The target is an ABM domain-containing protein from Gammaproteobacteria.

Target sequence: MKQSIFVTAELKMNINQPREQVMQAIEQFCLDMQSEEGCLQAIATFDDKAPQRVILWEQYQDRAAIDAHFSMPHTQAFIASEVAELVQAFETQQGVKS

Starting nanobody, numbered sequentially rather than by an antibody scheme: DVQLVESGGGLVQPGGSLRLSCAASGFTINDYHMGWFRQAPGKEREFIGAILKHGDSTFYAVSEKGRFTISRDNSKNTLYLQMNSLRPEDTAVYYCAAMSFYRRDEEAVDYWGQGTLVTVSS

The predicted pose of the binder on its target:
């Protein structure tokens, strides 16, 4: 039985562009991720107390869906845009057995 | 039984180029995020960049943007660092690193190479 995989990623927004434009690009990236067949969730949250910090809350059907996500043109374009840096990322699963 | 072995270090003149290799054994490099760190004399080890286990996506420290390129050859189980436009401040021991989860610091590193010295001097 396959478990979905959660990905939690911390980004640091670059200051060489207006913050609102960077936030808009990140929110559009989440919309693009939501269009992926194997992506179950993609949400960006922004830290009021550390204005460059963003947390992406992602969920994928399986490992293959994560691999597909990194092959998507929108993912490659987002990375190439350099609007934010990837600070850290974790892949986790639910711990409940029932 | 896990081993990372760097090679390709040496003396190079300013403005020159150098390609470092990191041969892995005991594991398959496409199962890990693979990265490069360096430690200059008297300084802390610093992150240079990484290539994610998911495809060929790469991330670099801001200071090295455009001069350094990370790549890998899965058929040879080898990670590469291409360094261009080298400067004296790039003089450091360069380390290959394997990480099970991505983070820009040493805490995420599961396996280190022994390091290879790069000296940039006229």
């Amino acid at each position: 039985m396959k478990q979905s995989i959660f990905v939690t990623a911390e980004l640091k927004m670059n200051i060489n562009q207006p913050r609102e434009q960077v936030m808009q690009a990140i929110e559009q990236f989440c919309l693009d991720m939501q269009s992926e067949e194997g992506c179950l969730q993609a949400i960006a949250t922004f830290d009021d107390k550390a204005p460059q910090r963003v947390i992406l809350w992602e969920q994928y059907q399986d490992r293959a869906a994560i691999d597909a996500h990194f092959s998507m043109p929108h993912t490659q374009a987002f990375i190439a845009s350099e609007v934010a840096e990837l600070v850290q990322a974790f892949e986790t699963q639910q711990g409940v057995k029932s | 039984d896990v081993q990372l072995v760097e090679s390709g270090g040496g003396l190079v003149q300013p403005g020159g180029s150098l390609r470092l290799s990191c041969a892995a054994s005991g594991f398959t490099i496409n199962d890990y995020h693979m990265g490069w760190f360096r430690q200059a004399p008297g300084k802390e080890r610093e992150f240079i960049g990484a290539i994610l286990k998911h495809g060929d996506s790469t991330f670099y420290a801001v200071s090295e943007k455009g001069r350094f390129t990370i790549s890998r050859d899965n058929s040879k189980n080898t990670l590469y660092l291409q360094m261009n436009s080298l400067r004296p401040e790039d003089t450091a021991v360069y380390y290959c690193a394997a990480m099970s989860f991505y983070r820009r610091d040493e805490e995420a590193v599961d396996y280190w190479g022994q390091g290879t010295l790069v000296t940039v001097s006229s």

All structures and binding effects described here are computed predictions, not laboratory measurements.

I'd call S57→D, in the binder's CDR2 loop, a loser for predicted binding. A small neutral side chain becomes a negatively charged one, but neither design has a reliable pose, so no contact explains the drop. The start remains the incumbent, the best design so far.

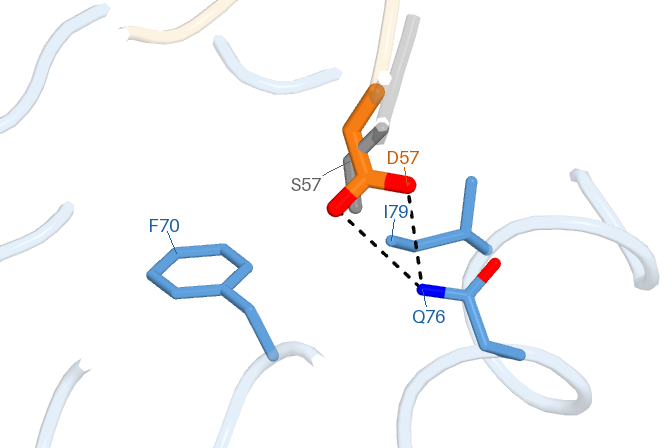
S57→D with the old side chain in gray, the new one in orange, and target F70, Q76 and I79 in blue. Here and below, any dashes link polar atoms that lie close in one sampled model; the description keeps to bonds found in a majority of the models.

Variant S57→Y, modelled against the target, shows about the same affinity. A large aromatic ring at this position leaves the binder's placement just as uncertain, and S57 stays.

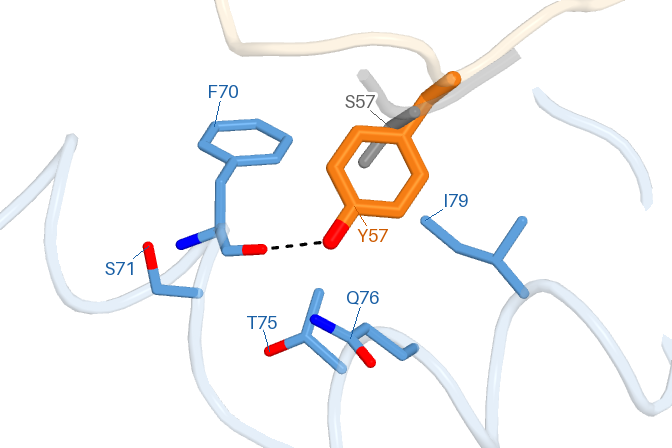
S57→Y with target F70, S71, T75, Q76 and I79.

The F101→L variant, in CDR3, loses predicted affinity. Leucine keeps the hydrophobic character but gives up the flat ring. Without a dependable pose, I cannot tie that to a contact.

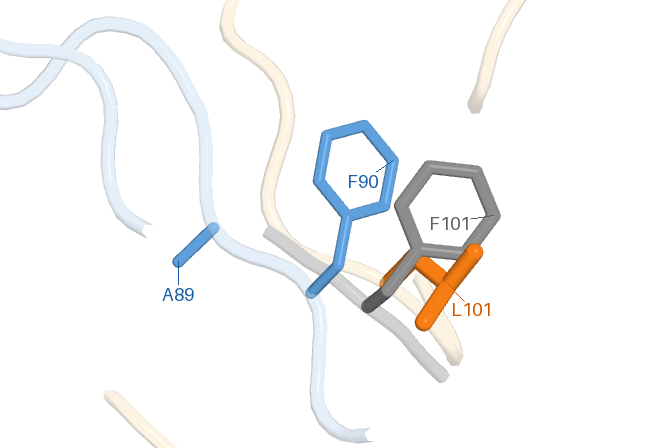
F101→L beside target A89 and F90.

For H54→K in CDR2, the predicted affinity points down. A compact ring becomes a long, positively charged chain, and the complex remains too uncertain to say why that hurts.

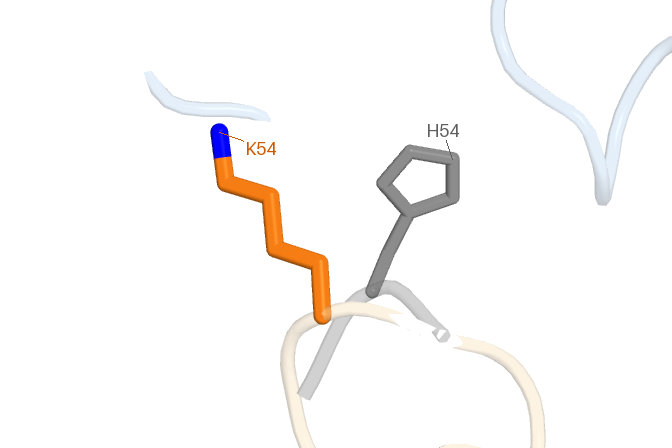
H54→K with the old binder laid onto the new pose and no target residue close enough to draw.

The verdict on H54→L with T58→Y, both in CDR2, is that predicted binding worsens. One change removes a polar ring and the other adds aromatic bulk. No trustworthy pose emerges, and their effects cannot be separated.

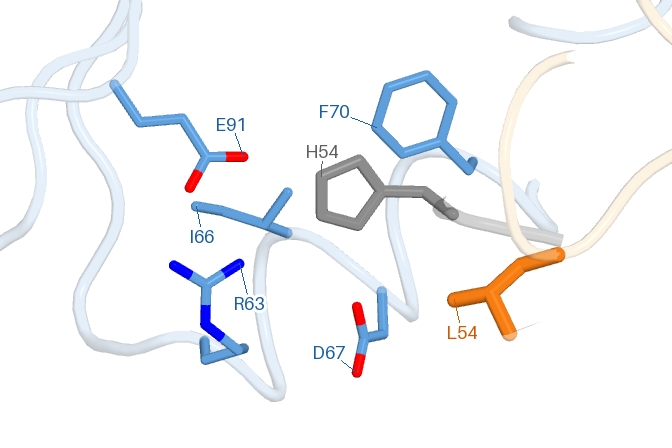
H54→L among target R63, I66, D67, F70 and E91.

Relative to the incumbent, F101→W weakens the modelled association. Enlarging this CDR3 ring is disfavored, as replacing it with leucine is, again with no reliable contacts to interpret.

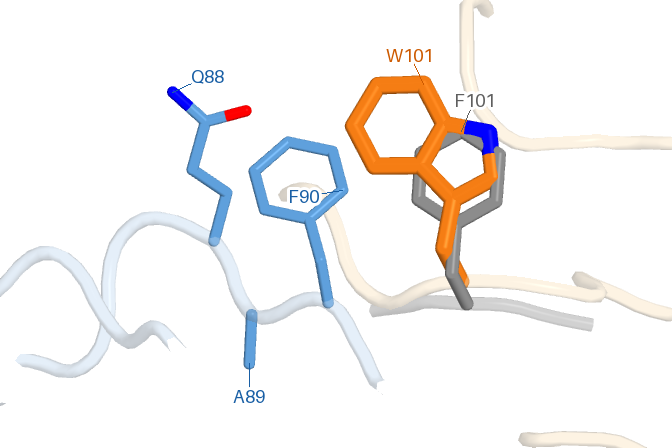
F101→W with target Q88, A89 and F90.

I'd count R104→L, in CDR3, as a loss for predicted binding. Leucine removes a positive charge and its hydrogen-bond donors, though neither model is firm enough to identify their partners.

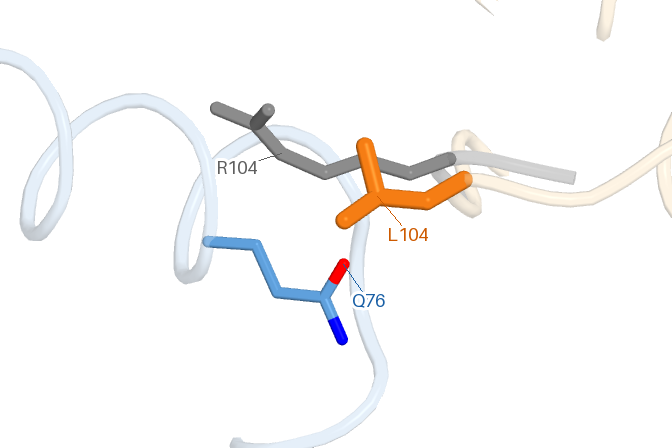
R104→L near target Q76, with the old binder laid onto the new pose.

Variant R104→V, set against the target, shows a loss in computed affinity. The pose is still unresolved, but two unfavorable hydrophobic replacements suggest that arginine's charge or reach is useful. The start is still the incumbent.

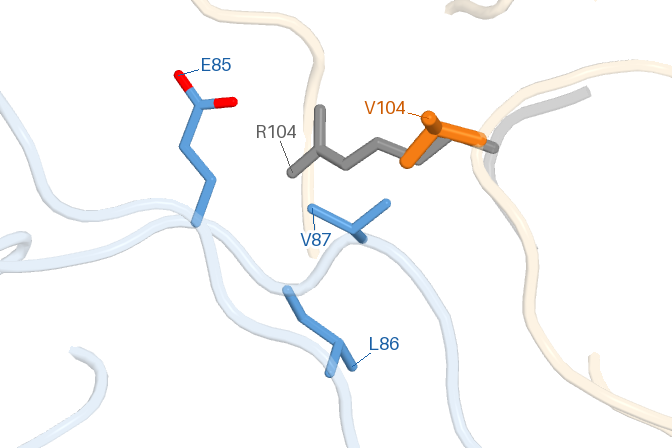
R104→V with target E85, L86 and V87.

The variant combining G55→V and S57→T gains a great deal of predicted affinity. The binder now has a confident pose, with both CDR2 residues against a helical part of the target. V55 rests on target D67 and F70, and T57 also meets F70.

Both new side chains branch at the beta carbon. They plausibly give the phenylalanine ring more nonpolar surface to lie against, and replacing glycine may stiffen the loop. Neither change is tested alone, so the credit belongs to the pair, and both carry forward in the new incumbent.

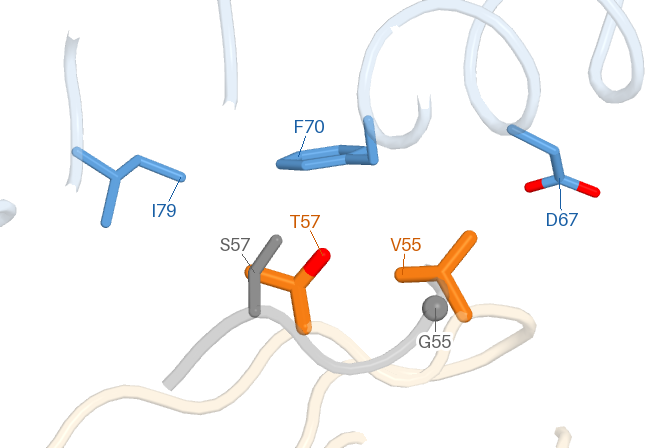
G55→V and S57→T with target D67, F70 and I79.

Compared with this incumbent, R104→H weakens the predicted association. R104 forms a salt bridge with target E85 and lies against V87 on the same strand. Histidine touches and hydrogen-bonds to E85 and bonds to the backbone of target L86, but loses the salt bridge and the V87 packing. I infer that a short, mostly neutral ring is a poor substitute for a long cation beside this glutamate. R104 stays.

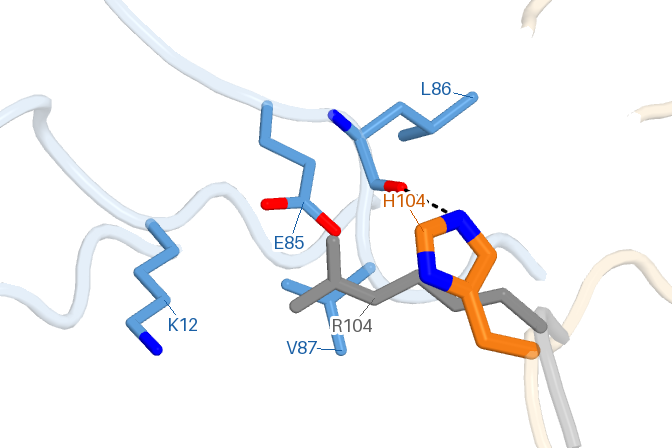
R104→H with target K12, E85, L86 and V87.

I'd call R103→W, in CDR3, a heavy loser for predicted binding. R103 leans on target Q88, whereas with tryptophan the binder can no longer be placed reliably. A large, rigid ring may fit poorly where a flexible polar chain can adjust.

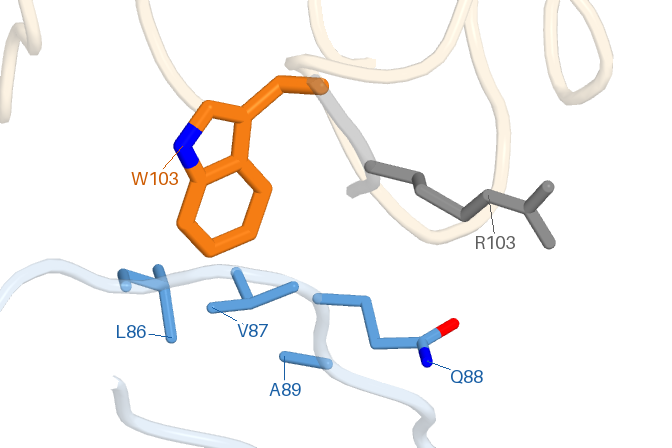
R103→W laid onto the earlier design's pose, with target L86, V87, Q88 and A89.

Variant R103→I, modelled against the target, shows a large loss in affinity. The defined pose disappears again, leaving no counterpart to arginine's contact with target Q88. Isoleucine is much smaller than tryptophan, so hydrophobicity or bulk near the backbone may matter more than overall size. Neither replacement is kept.

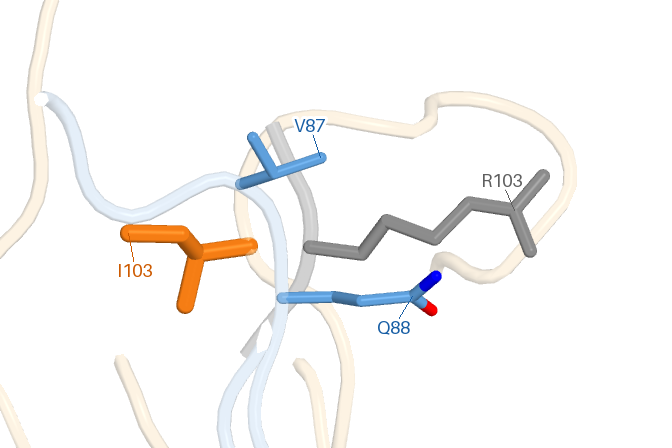
R103→I laid onto the earlier design's pose, with target V87 and Q88.

The variant carrying T57→F and F101→Y loses much of its predicted affinity. In the incumbent, T57 sits against target F70 and F101 against target F90, but the variant has no dependable pose. Both changes enlarge a side chain already in contact, so crowding is plausible at either site. Neither can be blamed alone, and both are dropped.

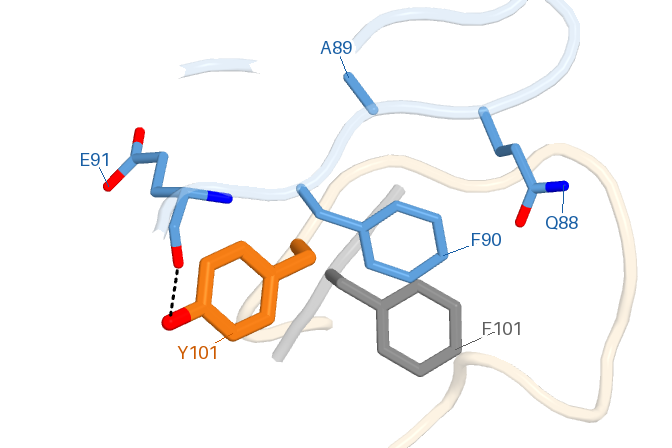
F101→Y with target Q88, A89, F90 and E91.

For Y102→F in CDR3, predicted affinity is sharply down. Y102 lies along target L86, V87 and Q88, and its backbone hydrogen-bonds to that of target A89. Removing only the hydroxyl leaves the binder without a reliable placement. That suggests the hydroxyl matters, although the incumbent's contacts do not show why.

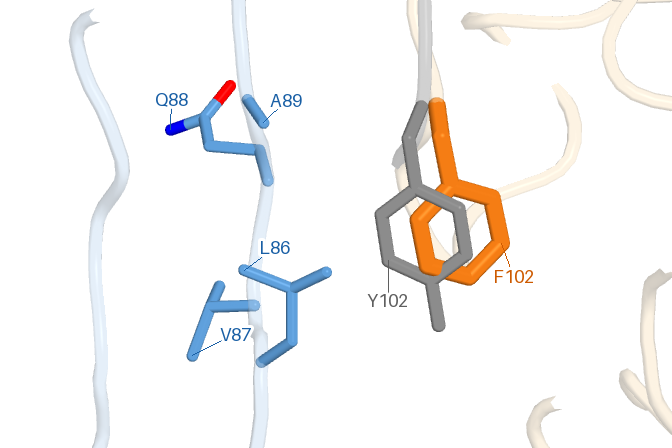
Y102→F laid onto the earlier design's pose, with target L86, V87, Q88 and A89.

The verdict on R103→S is that predicted binding improves. Where arginine packs against target Q88, serine only grazes V87 and Q88, so added contact does not explain the gain. A small polar residue may let its CDR3 neighbors settle against the strand, a reading that also fits the poor results with tryptophan and isoleucine. S103 joins the incumbent.

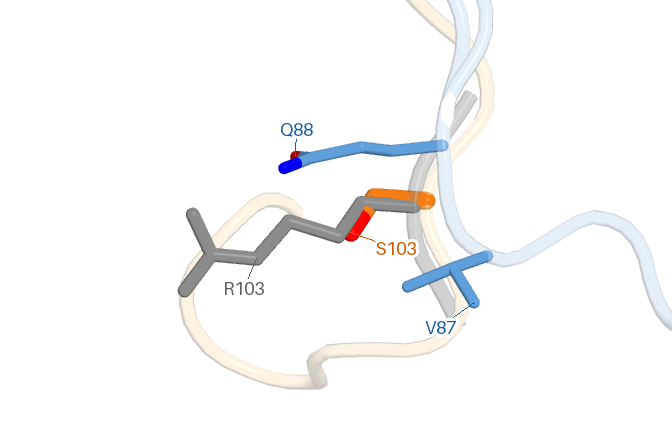
R103→S beside target V87 and Q88.

Relative to the incumbent, F101→H strengthens the modelled association. Both rings rest on target F90, so the contacts alone do not account for the difference. Histidine keeps a flat face while being smaller and more polar, which may suit this spot. That fits the losses with leucine, tryptophan and tyrosine, though the first two are tested on the starting design and the third alongside another change. H101 carries forward.

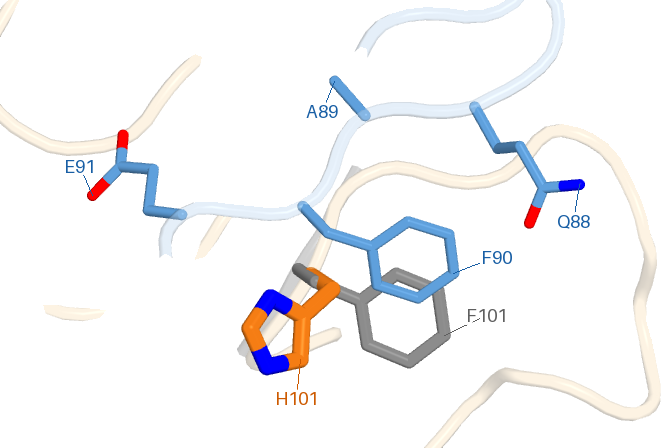
F101→H with target Q88, A89, F90 and E91.

I'd count Y102→N as a large loss for predicted binding. In the current incumbent, Y102 hydrogen-bonds to the backbone of target L86, while still covering L86, V87 and Q88 and pairing with the A89 backbone. With asparagine, the pose becomes uncertain. Its amide can form hydrogen bonds but probably lacks the reach and surface of tyrosine. Taken with the phenylalanine result, this suggests that both ring and hydroxyl count. Y102 stays.

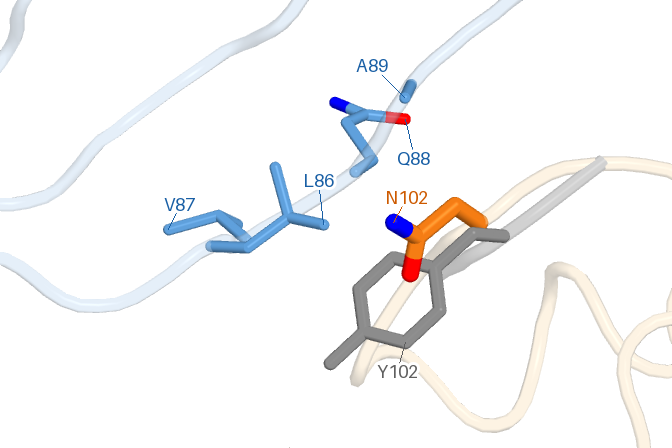
Y102→N laid onto the earlier design's pose, with target L86, V87, Q88 and A89.

Variant V55→D with Y102→I, set against the target, shows a large loss in computed affinity. Here a pose survives. D55 still touches target F70 but loses valine's contact with target D67, perhaps because the two carboxylates repel. I102 keeps the backbone bond to target A89 and packs against L86 and A89, but gives up the V87 and Q88 contacts and the hydrogen bond to L86. Either change could drive the loss, and neither is kept.

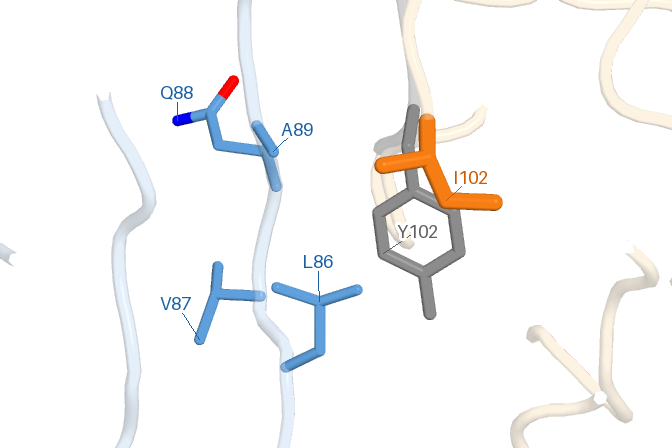
Y102→I with target L86, V87, Q88 and A89.

The best design overall carries G55→V, S57→T, F101→H and R103→S, and is predicted to bind far better than the start.

Final sequence: DVQLVESGGGLVQPGGSLRLSCAASGFTINDYHMGWFRQAPGKEREFIGAILKHVDTTFYAVSEKGRFTISRDNSKNTLYLQMNSLRPEDTAVYYCAAMSHYSRDEEAVDYWGQGTLVTVSS

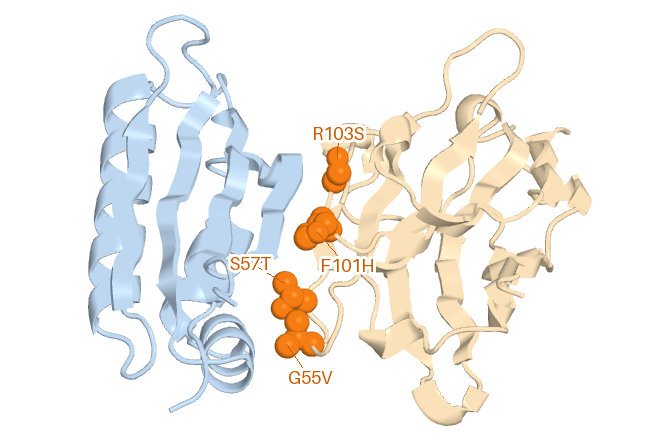
The whole final complex, with the target in pale blue, the binder in pale orange, and side chains that differ from the start as orange spheres.

The predictions favor a binder that covers two surfaces of this target, a helical patch around F70 and the strand from E85 to E91. In the confidently modelled final complex, binder L52, V55 and T57 gather around target F70, and compact branched side chains at 55 and 57 are favored as a pair. Binder H54 rests on target R63, while binder F59 spans target I79 and L86.

Along the strand, the predictions favor a small polar ring at binder position 101 against target F90, tyrosine at 102 for packing and hydrogen bonding, and a small polar residue at 103. Arginine is preferred at 104, where it forms a salt bridge with target E85 and both packs against and pairs backbones with target V87. Further salt bridges join binder K53 to target E91 and the binder's framework K65 to target loop residue E82. Neither lysine is varied, so their value is untested, and K53 also sits near the like charge of target R63.

The predictions argue against bulky hydrophobic residues at binder position 103, removing the ring or hydroxyl at 102, and giving up the long positive side chain at 104. An acid at 55 or 57 also looks unfavorable, though that evidence comes from a paired change in one case and an uncertain pose in the other.